# Designing a minibinder against a bacterial DUF1653 protein

A lysine, long and positively charged, sits between an alanine and a histidine on one strand of this bacterial DUF1653 domain-containing protein. Around it, the site is made of strands carrying leucine, valine and phenylalanine, and of loops with several polar residues.

The target sequence, possibly a single domain of the protein: MSDLITPGKYMHYKGNVYEVLGTAKHSETEEDLVLYFPAKTPGQLWVRPLAMFLEYIELNGEKTQRFKKIQ

The starting minibinder, 77 residues long: SEEVEPVFELPEGTSIRARVTTKNPEPVREYLRRVREEAERYEGNLNLMIQIIVRRMLELRERFGAKVVLLLKLPKS

Modelled complex:
């Protein structure tokens, strides 16, 4: 499951760019997590469940990925 | 291969642990000592300490050809 995402740059559907460092496991829940940060603020670290990072959203009647890899 | 299992206990109940599988455990231990020293320079900035440790642990893959599994205990919100 963690191989569903690879390190690199991703674009949020609203246009902001993020960099994914990789994945980790939550030690208490065993949930897979994505480790990433906004490209504009590389000193930050954000964490989101892998399932939520990979989810699709509906935009103008079409499903699109919340985050799309661009690099 | 041997396993190196670093543990970084940080403020606010935060813990960053890994299982690092490597053929070169002593260079990995030395690298991790330097990571600890680097992170300690930013005591008081928990988010930055976490980012430094996580980035350096993931870099073990490229630097040493290691297999790295990270385990995180996050601050309670």
């Amino acid at each position: 499951m963690s191989d569903l995402i690879t390190p690199g740059k991703y674009m949020h559907y609203k246009g902001n760019v993020y960099e994914v460092l990789g994945t980790a496991k939550h030690s208490e829940t065993e949930e897979d997590l994505v480790l990433y940060f906004p490209a504009k603020t590389p000193g930050q670290l954000w964490v989101r469940p892998l399932a939520m990072f990979l989810e699709y959203i509906e935009l103008n009647g079409e499903k699109t990925q919340r985050f799309k890899k661009i690099q | 291969s041997e396993e190196v299992e670093p543990v970084f206990e940080l403020p606010e109940g935060t813990s960053i642990r890994a299982r690092v599988t490597t053929k070169n455990p002593e260079p990995v231990r030395e690298y991790l000592r330097r990571v600890r020293e680097e992170a300690e320079r930013y005591e008081g900035n928990l988010n930055l300490m976490i980012q430094i440790i996580v980035r350096r642990m993931l870099e073990l893959r490229e630097r040493f050809g290691a297999k790295v599994v990270l385990l995180l205990k996050l601050p309670k919100s």

All the structures and binding outcomes here are computed predictions, not experimental measurements. Each variant is built on, and compared with, the best design so far, which I call the baseline. The first baseline is the starting design, which the model cannot place on the target with confidence.

## Helix 2 and strand 3

The first variant combines T14I, in binder strand 2, with N47T, in helix 2, and it ranks better. A defined pose emerges, with the new threonine resting against target Q44 and L45, while I14 makes no consistent contact. Threonine's methyl group plausibly suits a leucine neighbour better than asparagine's amide does, but the isoleucine could be helping through the fold. Both mutations enter the baseline.

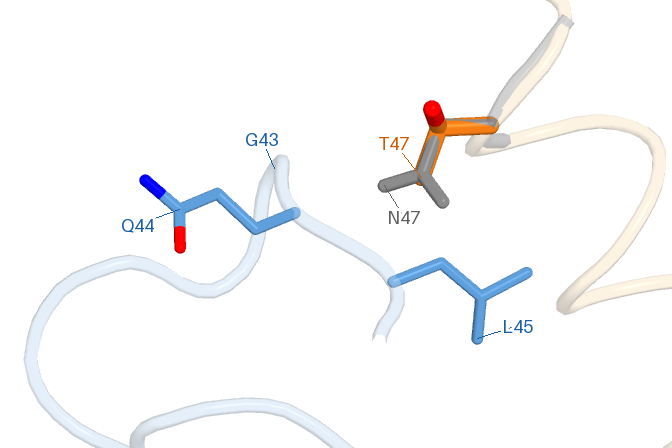
N47T near target G43, Q44 and L45, with the old binder laid onto the new pose, the old side chain gray, the new one orange and the target's residues blue. These views use one predicted model apiece and draw its polar contacts as dashes; a bond that most other predictions lack is treated as absent in the text.

V69A with L72Y, both in strand 3, is predicted to be very harmful. In the baseline, binder V69 has no steady partner, but L72 forms backbone hydrogen bonds with target K25 and S27, pairing strand with strand. The variant has no reliable pose. Tyrosine may be too bulky to let the backbones meet, or alanine, a poorer strand former than valine, may loosen the strand.

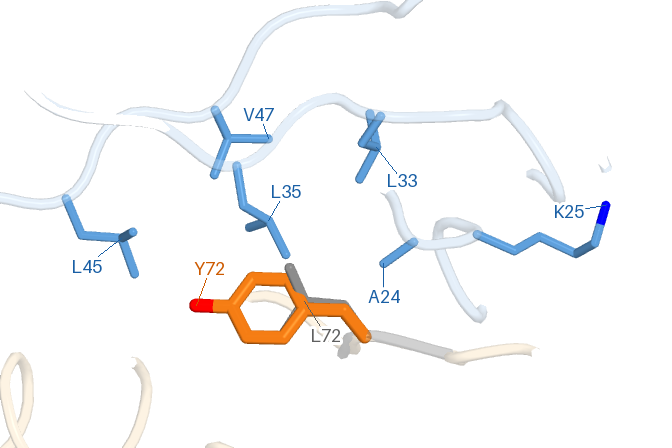
L72Y, with the variant laid onto the earlier pose, near target A24, K25, L33, L35, L45 and V47.

With L71F, also in strand 3, predicted affinity increases. The leucine only grazes target K25, whereas the phenylalanine lies against it. Binder V69 now reaches K25 too, and the backbone of binder K73 gains a hydrogen bond to target S27. Most of a lysine side chain is hydrocarbon, and a flat ring probably covers that stem well. F71 is carried forward.

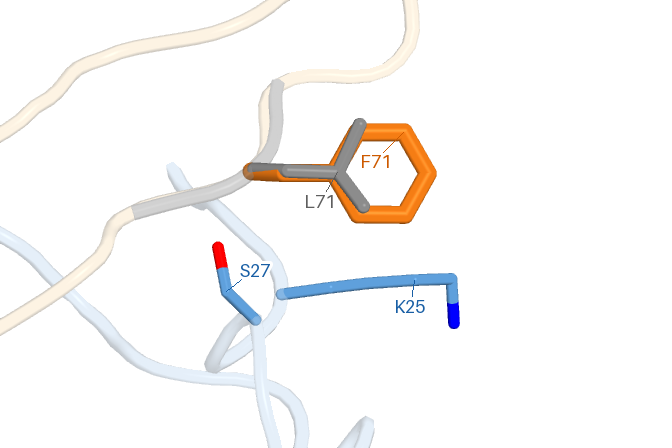
L71F beside target K25 and S27.

## The middle of helix 2

I50Y is far inferior by the score. Tyrosine touches target L45 just as isoleucine does, but its neighbours suffer: binder T47 leaves L45, and binder Q51 leaves target L21 and F37. New contacts, from binder L58 to target L21 and binder L72 to target A24, do not make up for this. I infer that the larger ring shifts the helix on this hydrophobic patch.

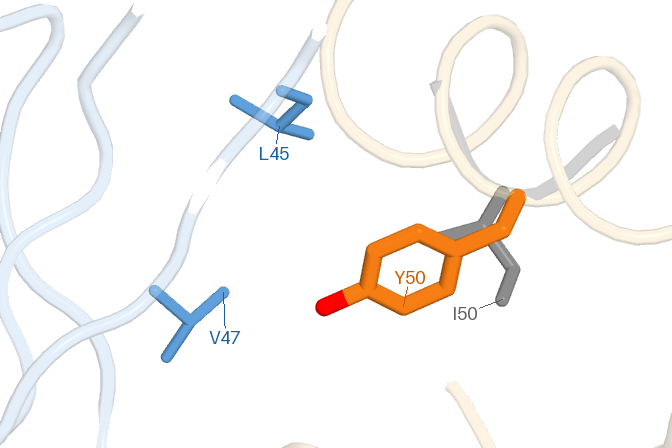
I50Y near target L45 and V47, with the old binder laid onto the new pose.

The variant with Q51V and R55W is predicted to bind much more weakly. Binder Q51 both lies against target L21 and F37 and hydrogen-bonds to the backbone of target P42 and Q44. Valine, short and nonpolar, touches only L45. Tryptophan keeps the arginine's contact with L21, while the bond from binder K73 to target S27 disappears. Losing glutamine's reach is a plausible cause, though the bulky tryptophan may share the blame.

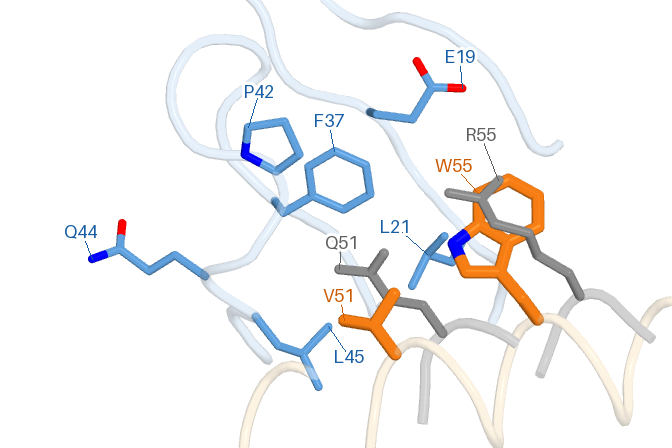
Q51V and R55W among target E19, L21, F37, P42, Q44 and L45.

Q51H, paired with L74Q in the loop after strand 3, ranks far worse. Histidine keeps the hydrogen bonds to the target's P42 and Q44 backbone and still meets F37, but trades L21 for G43. Position 74 stays peripheral, brushing target H26 and now V47. Binder V54, L58 and L72 gain contacts, yet binder T47 and I50 both come off target L45 and the K73 bond is lost. Preserving the hydrogen bonds at position 51 is evidently not enough in this pair, perhaps because the helix sits differently.

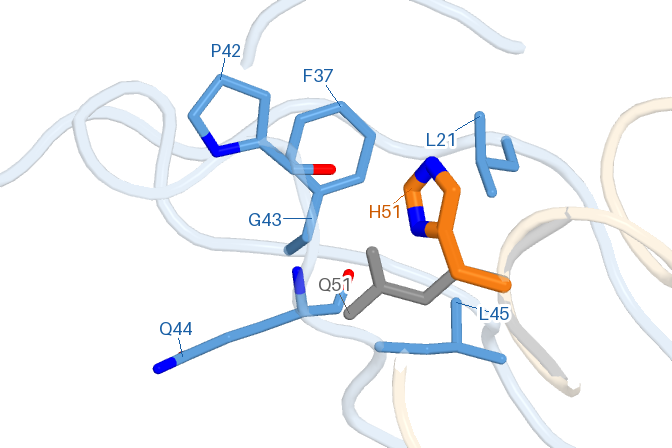
Q51H near target L21, F37, P42, G43, Q44 and L45, with the old binder laid onto the new pose.

## The paired strand and the helix beside it

L72N with L74A sharply decreases predicted affinity, and the model no longer settles on a pose. Binder L72 supplies backbone bonds to target K25 and S27, while L74 only skims target H26, so I suspect position 72 more. Asparagine has the same backbone groups, but it is polar and less inclined to form a strand.

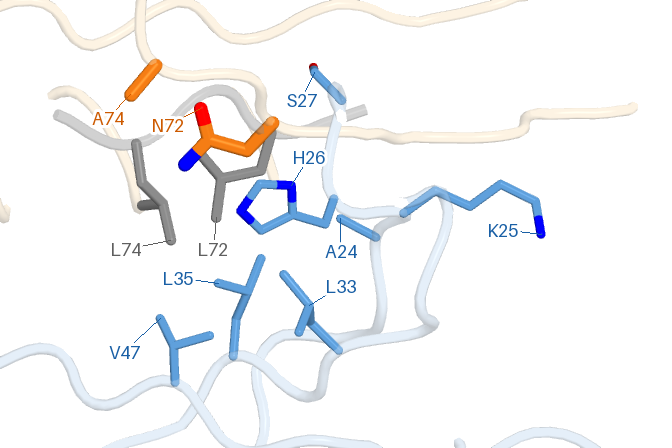
L72N and L74A, with the variant laid onto the earlier pose, near target A24 to S27, L33, L35 and V47.

T47D with V54L, both in helix 2, is far inferior by the score. Aspartate keeps threonine's contact with target Q44 but loses L45. At position 54, valine's light touch on target L21 and L35 becomes firmer packing on L35 alone. A carboxylate is a poor neighbour for leucine, although the larger side chain at 54 could also be displacing the helix.

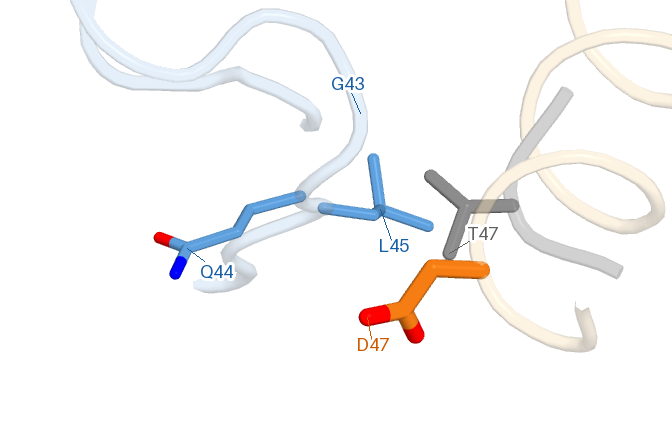
T47D beside target G43, Q44 and L45.

R55I in helix 2 and L70M in strand 3 are together predicted to be very harmful. Isoleucine still meets target L21, and methionine retains leucine's packing on target A24 and its backbone pairing with K25. Only the contact between binder Q51 and target L21 goes missing, which hardly explains so large a drop.

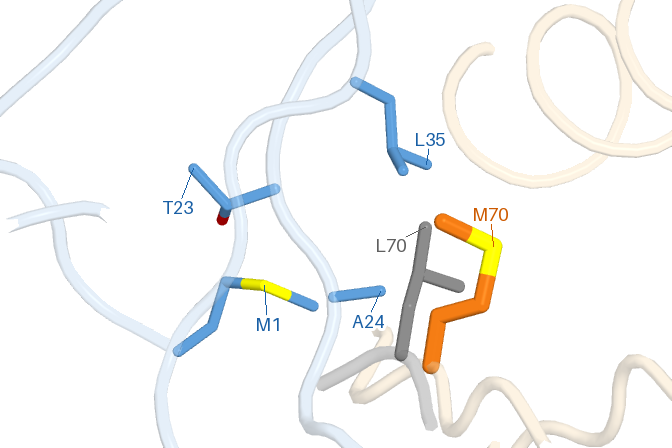
L70M near target M1, T23, A24 and L35.

L70D alone ranks far worse and leaves no trustworthy pose. The leucine it replaces covers target A24 right beside its own backbone pairing with K25. Aspartate would put a charge against that small nonpolar surface, and it forms strands poorly. Either could undo the pairing.

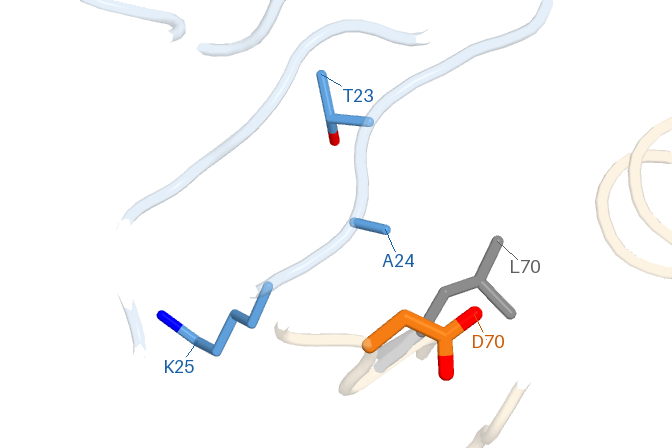
L70D, with the variant laid onto the earlier pose, near target T23, A24 and K25.

I50Y returns, now with L70V, and the variant is predicted to bind far more weakly. Tyrosine reaches target L35 as well as L45, and valine preserves the contacts with target A24 and K25. The contacts offer no clear cause. Since I50Y is very costly by itself, this result says little about valine at 70.

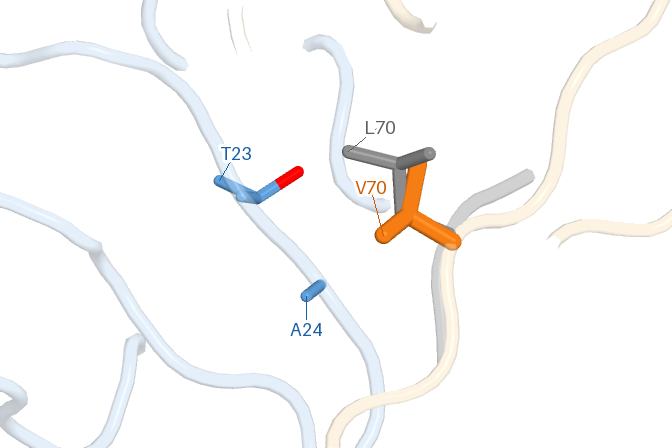
L70V beside target T23 and A24.

With F71L and L72I, predicted affinity decreases steeply. Leucine at 71 still lies on target K25, and isoleucine at 72 keeps the backbone bonds to K25 and S27 while adding a contact with target A24. The bond from binder K73 to S27, which arrived with the phenylalanine, vanishes. Reversing L71F probably accounts for some of the loss, and isoleucine's branching close to the backbone may add to it.

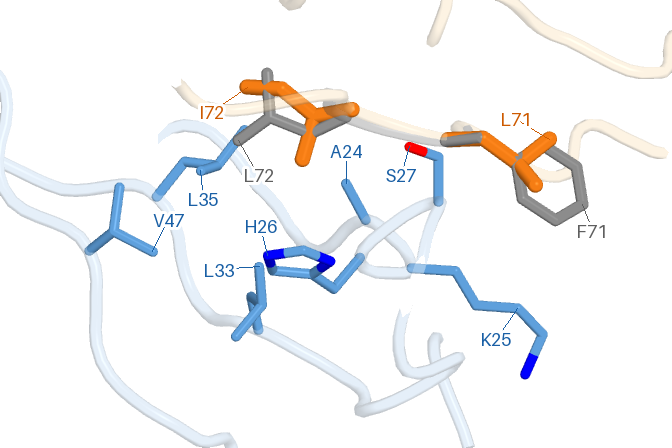
F71L and L72I near target A24 to S27, L33, L35 and V47.

F71H ranks worse. Histidine stays on target K25, adds a contact with S27 and hydrogen-bonds to target E30, but binder K73 again loses its bond to S27. The extra polar contact brings no net gain, which suggests that a larger, nonpolar ring is the better cover for the lysine.

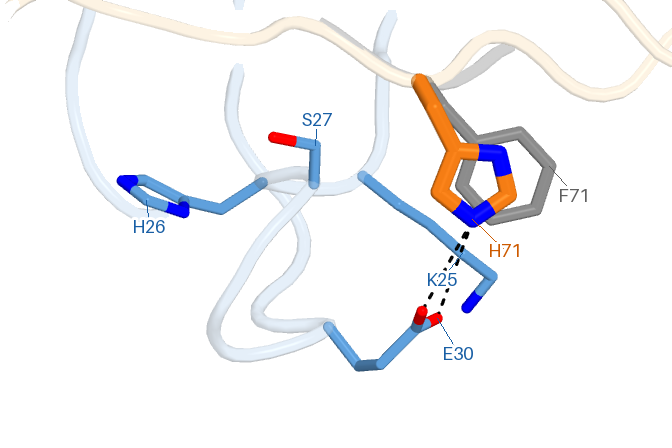
F71H with target K25, H26, S27 and E30.

## The binder's scaffold and the edges of the interface

P6A in strand 1, together with Y31W in helix 1, is predicted to be very helpful. Neither position has a steady target contact before or after, yet helix 2 resettles. Binder L46 now meets target L45, and binder T47 exchanges target Q44 for L21 and F37. Binder Q51 gives up F37 and its hydrogen bond to the P42 backbone.

The effect is presumably indirect. Removing proline frees a backbone NH for strand formation, and tryptophan may fill the binder's core more fully, but their contributions cannot be separated. Both join the baseline.

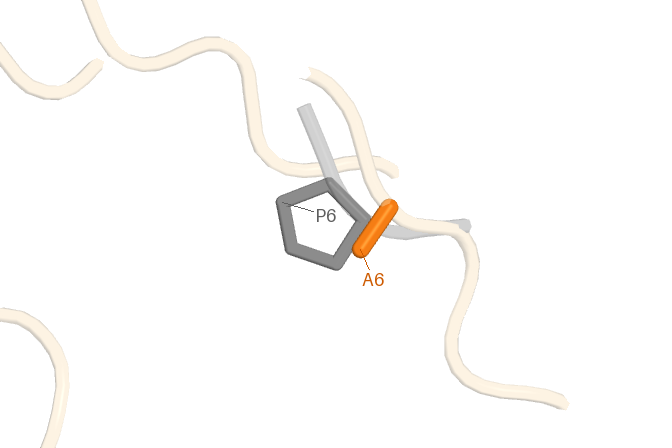
P6A, with no target residue close enough to be drawn.

L72Q is far inferior by the score, and no dependable pose survives. In the updated baseline, binder L72 packs against target L35 and V47 in addition to its backbone bonds with K25 and S27. Glutamine would bring a polar amide into that hydrophobic spot. As a lone mutation, it shows that the side chain matters here even though the hydrogen bonds belong to the backbone.

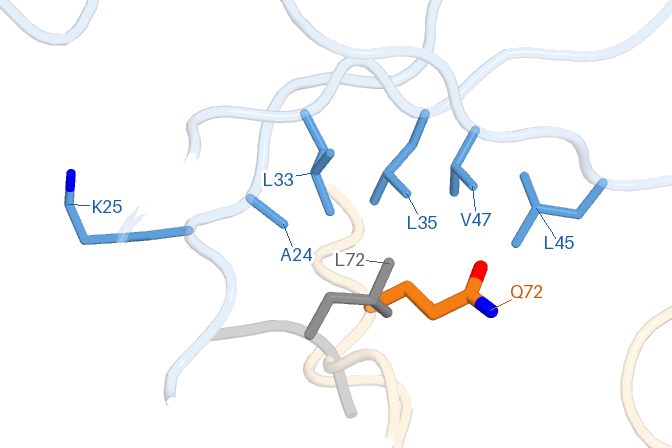
L72Q near target A24, K25, L33, L35, L45 and V47.

L58M, further along helix 2, is predicted to bind much more weakly. Leucine sits on target M1 and P7, whereas methionine keeps P7 and swaps M1 for G22. Binder Q51 regains target F37 and its bonds to the P42 and Q44 backbone, but binder L46 loses target L45, and binder T47 loses L21 and F37. The helix seems to slip back toward its earlier seating.

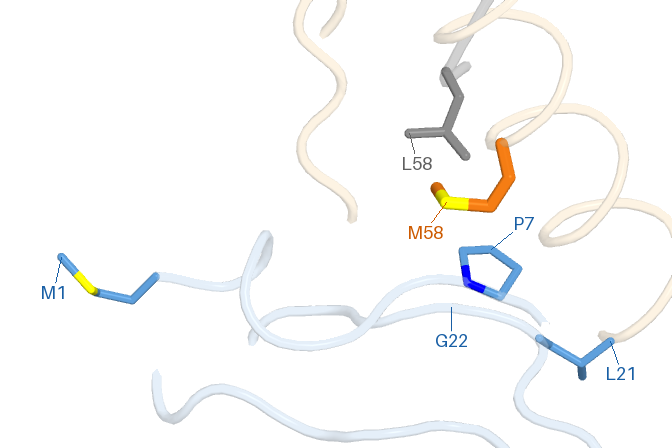
L58M among target M1, P7, L21 and G22.

L58H with R61M is predicted to be harmless, ranking about level with the baseline, which stays in place. Histidine keeps target M1 but not P7. Methionine at 61 gives up arginine's salt bridge with target D3 and only brushes M1, while binder I50 gains target L35. The salt bridge thus looks dispensable in this combination. Set beside L58M, the result hints that position 58 needs M1 more than P7, though the two mutations could be offsetting each other.

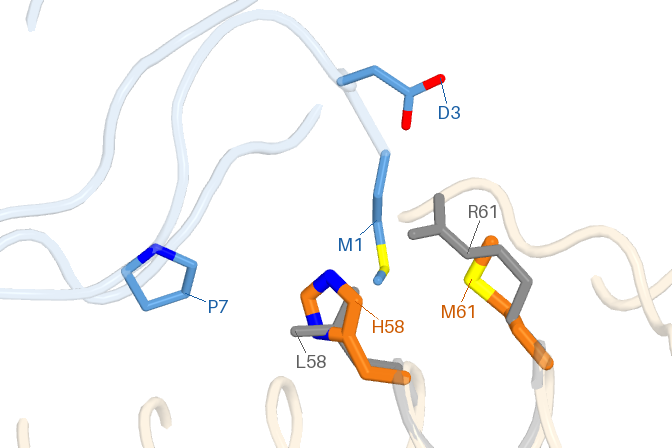
L58H and R61M near target M1, D3 and P7.

F71Q ranks far worse, with no convincing pose. In this baseline the phenylalanine spreads across target K25, S27 and E30. Glutamine could offer hydrogen bonds to these polar residues, but it has no broad nonpolar face, which is probably what the position needs.

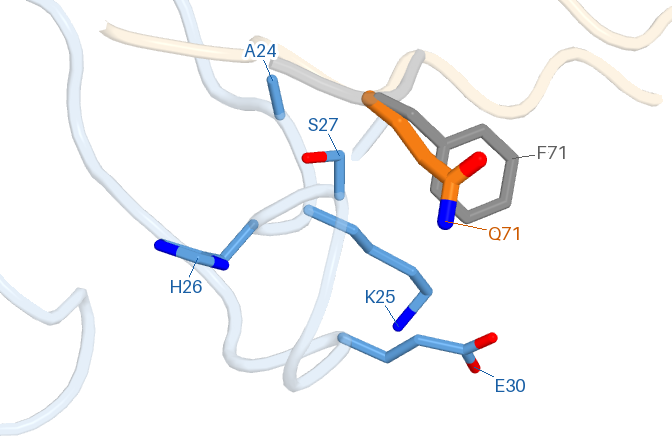
F71Q, with the variant laid onto the earlier pose, near target A24 to S27 and E30.

## What this target wants

The best design overall carries P6A, T14I, Y31W, N47T and L71F. It ranks far better than the start, and its predicted interface is confident.

Its sequence: SEEVEAVFELPEGISIRARVTTKNPEPVREWLRRVREEAERYEGNLTLMIQIIVRRMLELRERFGAKVVLFLKLPKS

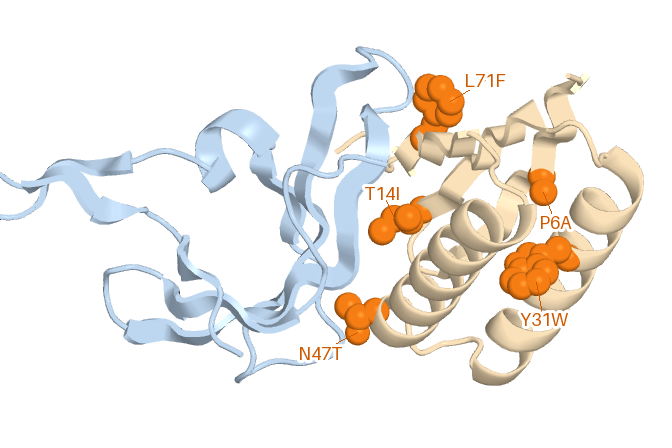
The final complex, with the target pale blue, the binder pale orange and the side chains that differ from the start as orange spheres.

The predictions favor a binder strand that pairs with the target's backbone, through V68 to target M1, L70 to K25, and L72 to K25 and S27. Its side chains should be nonpolar: leucine at 70 over target M1 and A24, phenylalanine at 71 across K25, and leucine at 72 against L35 and V47. Charged or polar replacements at these three positions are disfavored, even when they add a hydrogen bond.

Alongside the strand, the predictions favor a helix that covers target L21, F37 and L45 with moderately sized side chains: binder L46, T47, I50 and Q51. Tyrosine at 50 is best avoided, while the evidence against changing 47, 51, 54 and 55 comes only from paired mutations. Further along, binder M57 and L58 cover target M1. Methionine at 58 is disfavored, and the salt bridge from binder R61 to target D3 appears optional.

Finally, the predictions favor keeping A6 and W31 together in the binder. Neither holds steadily to the target, but they may shape the scaffold that presents the helix and strand.